Client: The target is phosphopantetheine adenylyltransferase, an enzyme of coenzyme A biosynthesis, from the TACK group of archaea. The site spans neighbouring helices, their loops and an exposed strand.

The target sequence, possibly a single domain, is MATVILGGTFEELHGGHVKLLIEAINLGDRILIGLTSDSFARSTKRRDIIKYEKRKENLVNLLKSIRKASGKHIEIFKIDDPYGPAIELEDIDIIVVSTETYPRAKEINEIRVLKGLKPLAIYVINLVETKEGEKISSTHVRVEKYDSWGRRLS

The starting 75-residue minibinder is DAERAEHRRLYAEYRRLTREGKLSAAAFLRYIRSALRVPFPEDLFPEEPLEADIEEDEDGNVTTLRLRPKKRKKQ

Here is the predicted structure of the unmutated complex.
């Protein structure tokens, strides 16, 4: 029914990643996951990072632990930039982000409208950080929807 | 409480094993299941990890990931 996109480094998986994936899985039948390349992730983190293949393996293992992932069509693709295929593919409906990454989703929609592509619905999850550094979801979730001209409906 | 302490222990173990390159699937799932209790409602766990059929292209992208429950035989 719906195609959902999300992205991230998924280096050290935490409760926030689990929540983002579960929400994406609940929202659509086709789930596109952008996983940052080593070079792109390193440039933003400015430190050594867990290698792409290991992060991909860990992400697959996480998805195997989510009951509702059964029966979904899931793709994982490497991204070398903050936008990935989100500014190229026509047939995407929803982008799932955290409050921290929400500005990126707005940039994606601006680019999509300029390119004549429909804007994505933006599903925003509020993540908070524990004292141990683990990110977890709060209860606040919001959704932004747009018409074909990029005007916000809600 | 004891569940939060266990989650914190599993999170610390997960991070250490990941950094050392020694993370097993079992250790990963123990940690993830503990995280699912804290912020997440409902029955999200399969009884056993789902089975995966994976197709990759030459660049290492997963072009298809199909997940399904393990079949159980009733005894």
């Amino acid at each position: 029914m719906a195609t959902v996109i999300l992205g991230g480094t998924f280096e050290e998986l935490h409760g926030g990643h689990v929540k983002l994936l579960i929400e994406a899985i609940n929202l659509g039948d086709r789930i596109l996951i952008g996983l940052t390349s080593d070079s792109f992730a390193r440039s933003t983190k400015r430190r050594d990072i867990i290698k792409y293949e290991k992060r991909k393996e860990n992400l697959v293992n996480l998805l195997k632990s989510i009951r509702k992932a059964s029966g979904k069509h899931i793709e994982i693709f490497k991204i070398d930039d903050p936008y990935g295929p989100a500014i190229e593919l026509e047939d995407i409906d929803i982008i799932v982000v955290s409050t921290e990454t929400y500005p990126r989703a707005k940039e994606i929609n601006e680019i999509r409208v300029l390119k004549g592509l429909k804007p994505l619905a933006i599903y925003v999850i509020n993540l908070v950080e524990t004292k141990e550094g683990e990110k977890i979801s709060s209860t606040h979730v919001r959704v932004e929807k747009y018409d074909s001209w990029g005007r916000r409906l809600s | 409480d004891a569940e939060r302490a266990e989650h914190r222990r599993l999170y610390a173990e997960y991070r250490r094993l990941t950094r050392e390159g020694k993370l097993s699937a079992a250790a990963f799932l123990r940690y993830i299941r503990s995280a699912l209790r804290v912020p997440f409602p409902e029955d999200l766990f399969p009884e056993e990890p789902l089975e995966a059929d994976i197709e990759e292209d030459e660049d290492g992208n997963v072009t298809t990931l199909r997940l399904r429950p393990k079949k159980r035989k009733k005894q």

Consultant: Nothing here is measured: all structures and effects on binding are computed predictions.

Client: The binder's R15, in its first helix, forms a salt bridge with target E12. Should we expect R15T to improve the binder?

Consultant: No, expect a decline. Threonine hardly reaches E12, and probably lacks both the length and the charge to pair with it.

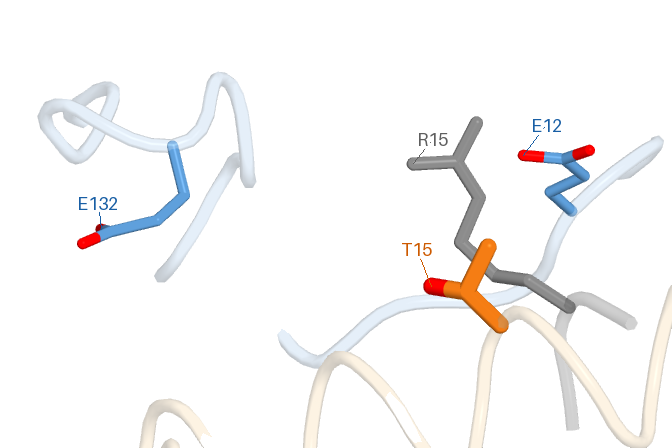
R15T near target E12 and E132, with the old side chain gray, the new one orange and target residues blue. Dashes in these pictures mark polar contacts in a single prediction; the text goes by what most predictions agree on, which may be fewer bonds.

Client: Does F28N/L50Q make it stickier? F28 rests against target L13, N61 and L62, and L50 against target K64, A69 and S70.

Consultant: No, far less sticky in the prediction. N28 only grazes the target, while Q50 adds hydrogen bonds but loses packing. Lost hydrophobic contact is the likely cause, at either position or both.

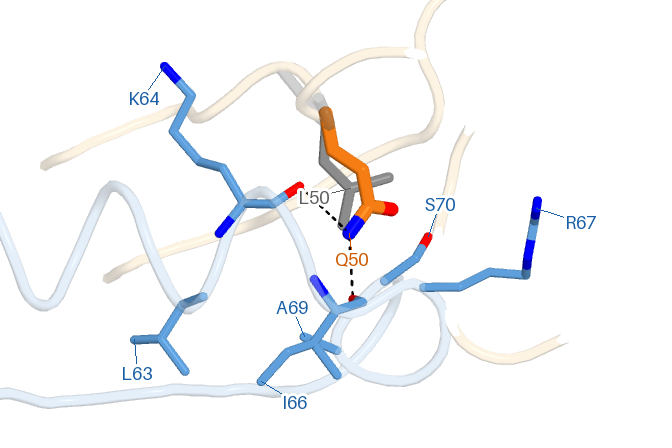
L50Q near target K64, I66, A69 and S70.

Client: The binder's loop residue D43 just brushes target R67. Does D43E weaken or strengthen the grip?

Consultant: It is predicted to strengthen it, so this becomes the best design so far. E43 hydrogen-bonds to R67 through its backbone, suggesting that the loop sits better with glutamate.

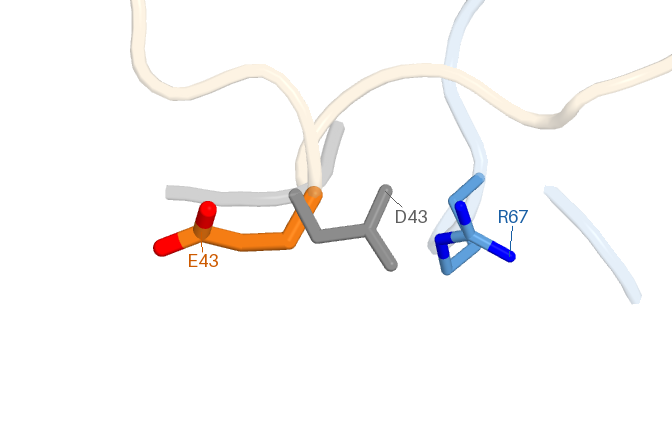
D43E beside target R67.

Client: What's the verdict on G60D/V62H? G60's backbone bonds to target K56, and V62 packs against K56 and pairs with the target strand at I76.

Consultant: Unfavourable, with much weaker predicted binding. H62 moves to target E75 and F77. D60 forms a salt bridge with K56 but sits near target E53, so repulsion or lost glycine flexibility may contribute.

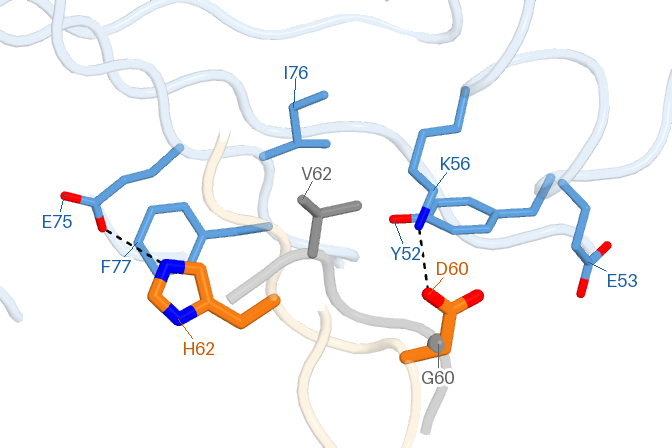
G60D/V62H near target E53, K56, E75 and F77, with the old binder laid onto the new pose.

Client: A25 touches target S65, and L67, on the binder's second strand, nestles against target L63, K64 and A69. Would A25V/L67A be an improvement?

Consultant: No, expect a steep decline. V25 makes no lasting contact, and A67 keeps only the backbone pairing with target G71. Alanine probably leaves that patch unfilled, though valine may share the blame.

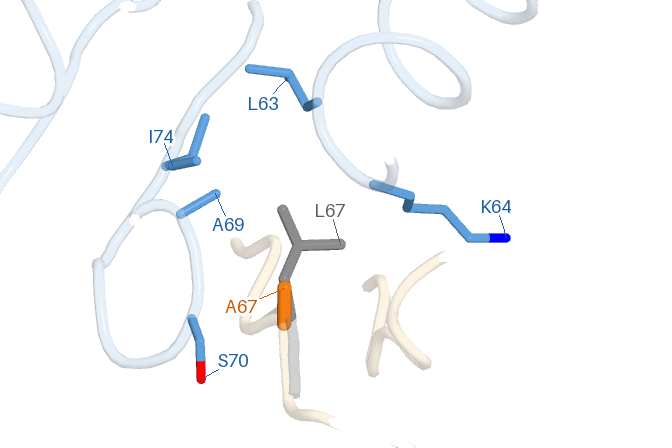
L67A near target L63, K64 and A69.

Client: Is P39Q/V62H stickier? P39, in the binder's second helix, has no consistent contact, and V62 still lies against target K56 and I76.

Consultant: Yes, stickier by prediction, and both substitutions join the best design so far. The pose shifts, with Q39 reaching target I136 and H62 bonding to target E75 and packing against F77. Neither earns the credit alone, but G60D now looks the likelier problem in the earlier pair.

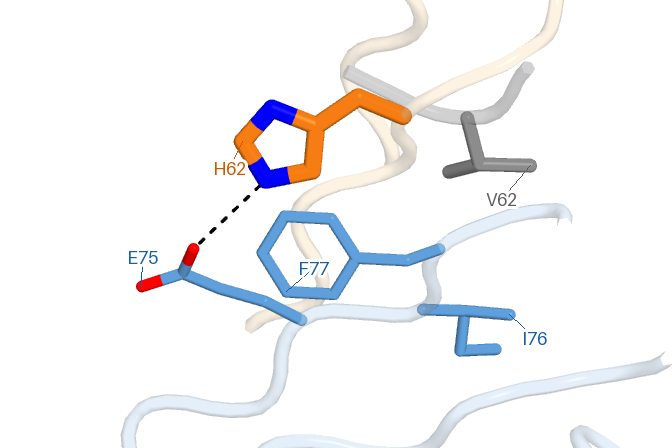
V62H near target E75, I76 and F77, with the old binder laid onto the new pose.

Client: L29, in the second helix, leans on target N61. How does L29A affect the grip?

Consultant: It weakens the modelled grip. Alanine loses touch with the target, and the binder's F28 and I32 shed contacts too. A larger side chain may help seat this helix.

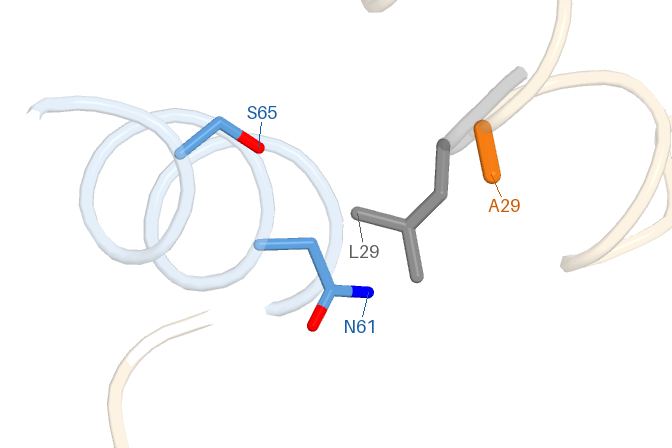
L29A near target N61 and S65.

Client: And the verdict on P46E, where the loop proline only skims target R67?

Consultant: Unfavourable, with weaker binding expected. Glutamate finds no stable partner. So little direct contact changes that proline's value may lie in stiffening the loop.

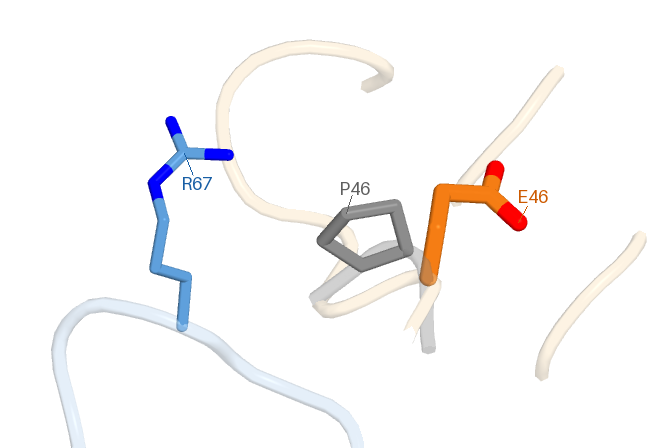
P46E beside target R67.

Client: E43 now packs against target I22 and pairs backbones with R67. Should we expect a gain from reverting with E43D?

Consultant: No, expect a decline. Aspartate leaves I22 and scarcely meets R67. This agrees with the earlier gain and suggests that glutamate's extra length matters.

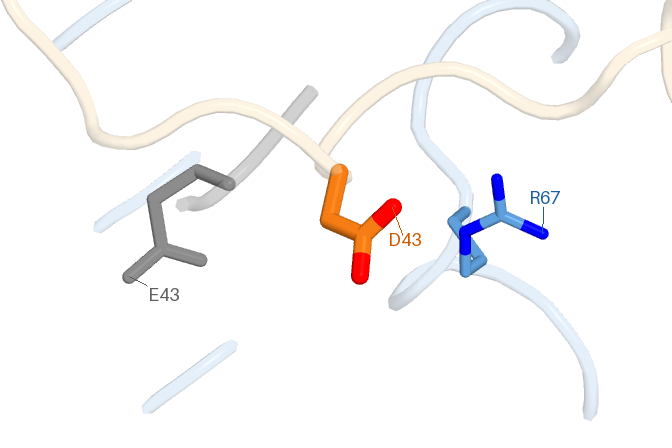
E43D beside target R67, with the old binder laid onto the new pose.

Client: Q39 rests on target I136. Does Q39Y make the binder stickier?

Consultant: No, it is predicted to be about equally sticky, so glutamine stays. Tyrosine keeps I136 and adds a hydrogen bond to target E134, which apparently contributes little.

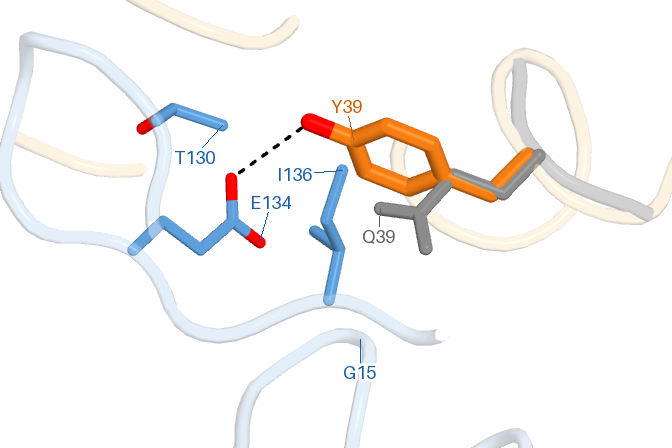
Q39Y near target E134 and I136.

Client: L36 contacts target V18, S65 and I66, and L67 contacts target L63, K64 and A69. Does L36S/L67Q loosen or tighten the grip?

Consultant: It loosens the predicted grip greatly. S36 loses its contacts, while Q67 bonds to L63's backbone but gives up packing there and the pairing with target G71. Polar groups seem poor replacements for these leucines, though their shares can't be separated.

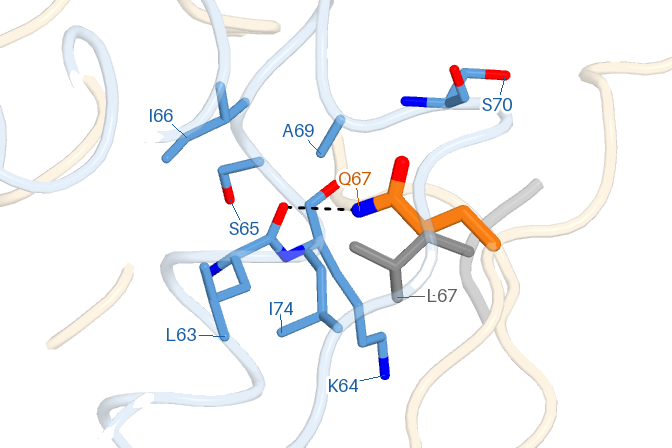
L67Q near target L63, K64 and A69.

Client: What's the verdict on R33M? That second-helix arginine hydrogen-bonds to target S65.

Consultant: Strongly unfavourable for predicted binding. Methionine cannot donate that bond, and the binder's L29, I32 and L36 also lose contacts. Arginine may help position the helix, since one bond hardly explains so large a drop.

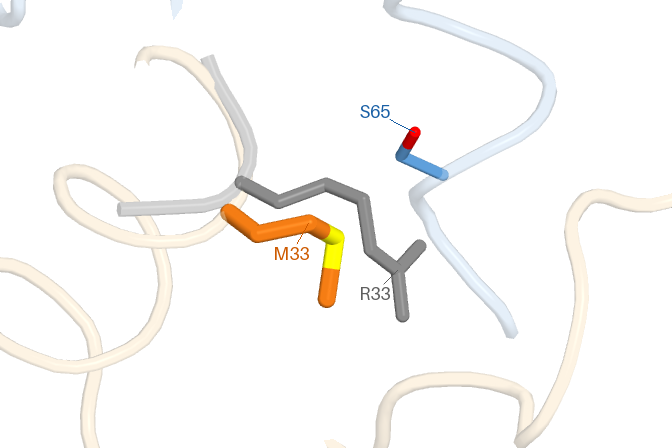
R33M beside target S65.

Client: The binder's loop residue F40 lies across target V18, K19 and I22. Should F40M improve things?

Consultant: No, expect a large decline. Methionine retains only I22, so this patch probably needs the breadth of an aromatic ring.

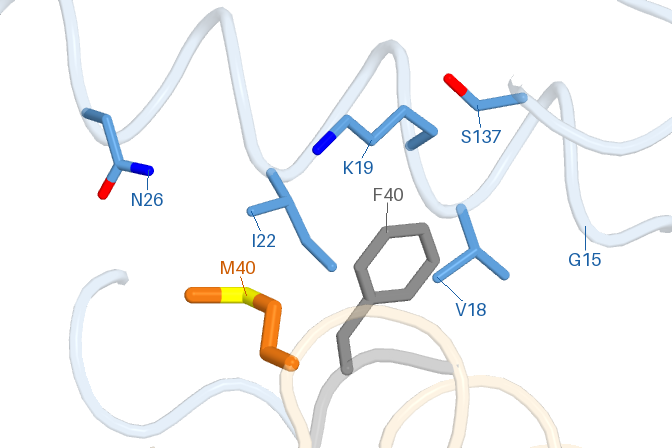
F40M near target V18, K19 and I22.

Client: R8 lies against target E132, and A52 barely meets target K64. Is R8K/A52K stickier?

Consultant: No, about equally sticky in the model, and neither is kept. K8 forms a salt bridge with E132, while K52 merely grazes target V60. An exposed ion pair may gain little in water.

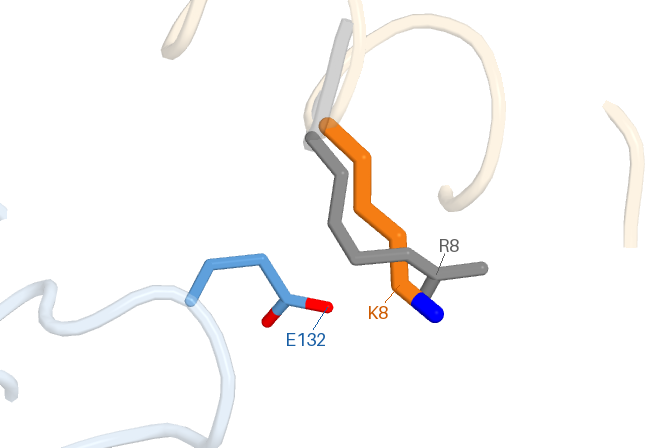
R8K beside target E132.

Client: A35, in the second helix, makes no regular contact, while loop residue F45 lies on target S65 and R67. Does A35L/F45Y weaken or strengthen the grip?

Consultant: It is predicted to strengthen it, and both enter the best design so far. L35 packs against target H14, G15 and V18, while Y45 keeps phenylalanine's contacts. Leucine filling unused space is the likelier explanation, although no variant isolates it.

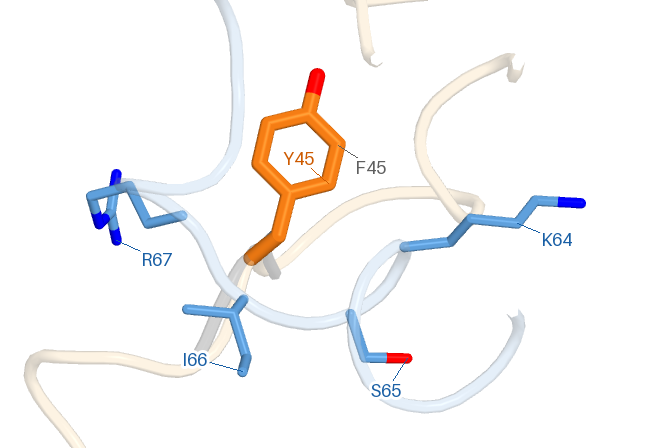
F45Y near target S65 and R67.

Client: What about Y11W/L50E? Y11 rests on target E134, and L50 on target K64 and S70.

Consultant: Unfavourable, with weaker binding predicted. W11 keeps its contact, while E50 gains a hydrogen bond to S70 but stops packing against K64. As with glutamine, a polar residue may suit position 50 poorly, though tryptophan could contribute.

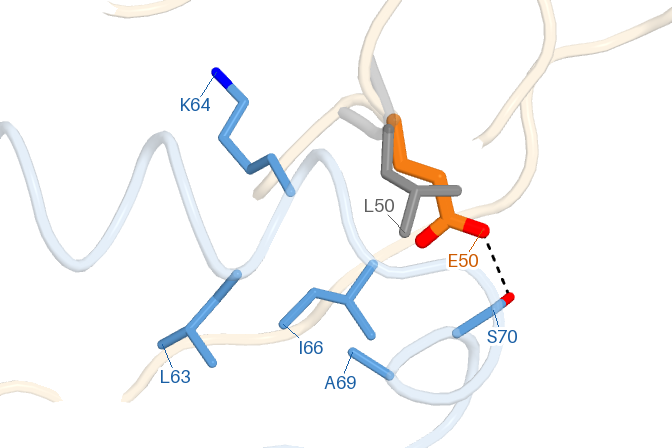
L50E near target K64 and S70.

Client: Q39 now bonds to target E134 and touches I136, and F40 covers target V18, K19 and I22. Should we expect improvement from Q39R/F40W?

Consultant: No, expect no meaningful change, so neither is adopted. R39 keeps I136 but loses the bond. W40 covers the same patch plus target G15, which fits a preference for an aromatic ring.

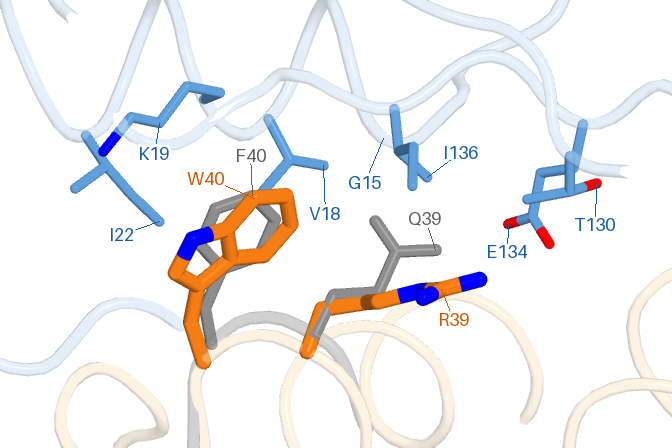
Q39R/F40W near target G15, V18, K19, I22, E134 and I136.

Client: H7 hydrogen-bonds to and packs against target E134, and L29 touches target N61. Does H7Y/L29Y add stickiness?

Consultant: No, predicted stickiness is about the same, and neither carries forward. Y7 reproduces histidine's contacts. Y29 leaves N61 and just brushes target S65, so the earlier loss with alanine may reflect missing bulk more than that particular contact.

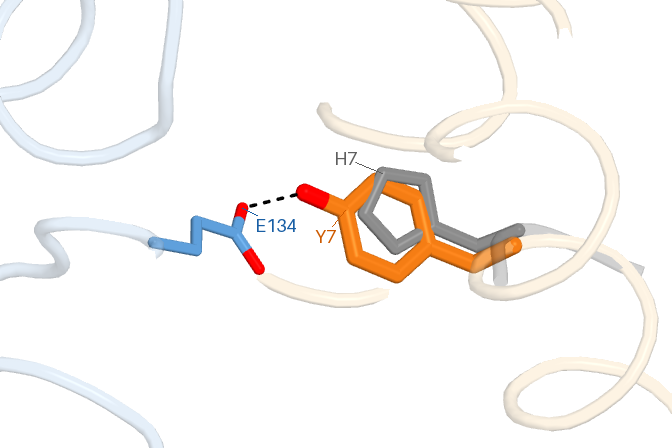
H7Y beside target E134.

Client: R8 now has a salt bridge with target E132, and the binder's T64 lightly touches target H73, I74 and E75. What does R8K/T64L do to the grip?

Consultant: The computed grip is essentially unchanged, so neither is retained. Lysine preserves the bridge, and L64 packs against E75, a charged surface that probably offers leucine little.

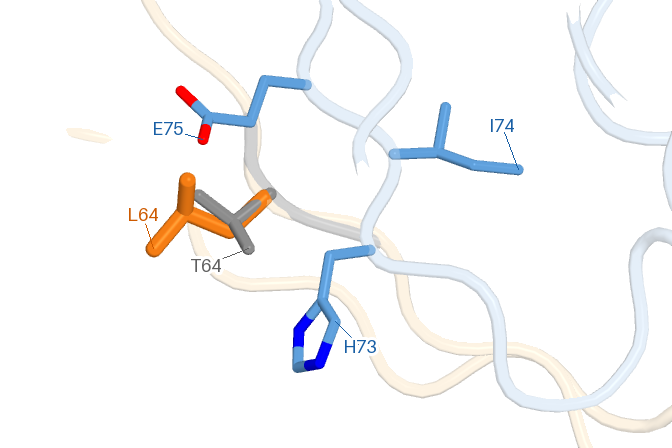
T64L near target H73, I74 and E75.

Client: Which design is best overall?

Consultant: The one carrying A35L/P39Q/D43E/F45Y/V62H. Its predicted binding is far better than the starting design's, and its interface is modelled with confidence.

Its sequence is DAERAEHRRLYAEYRRLTREGKLSAAAFLRYIRSLLRVQFPEELYPEEPLEADIEEDEDGNHTTLRLRPKKRKKQ

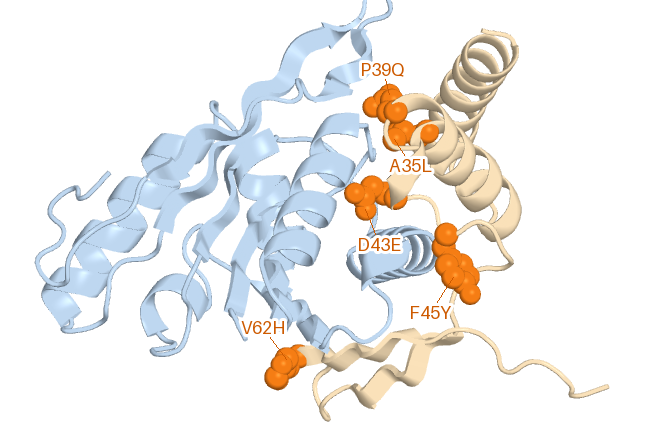
The final complex, with the target pale blue, the binder pale orange and side chains that differ from the start as orange spheres.

Client: So what does this target want from a binder?

Consultant: The predictions favor broad hydrophobic coverage of its helices: an aromatic ring at binder position 40 over target V18, K19 and I22, and some bulk at binder position 29. They also favor the binder's F28 and leucines at 35, 36, 50 and 67, though that evidence comes from paired substitutions.

Among polar residues, they favor the binder's R15 facing target E12, R33 facing target S65, and glutamate over aspartate at binder position 43, with P46 kept in that loop. The binder's second strand pairs with the target's, and H62 fits there when accompanied by Q39. Binder positions 7, 8, 39 and 64 appear more tolerant.

The predictions argue against shrinking the packing residues or making them polar, even for an extra hydrogen bond, and tentatively against an acid at binder position 60, near target E53.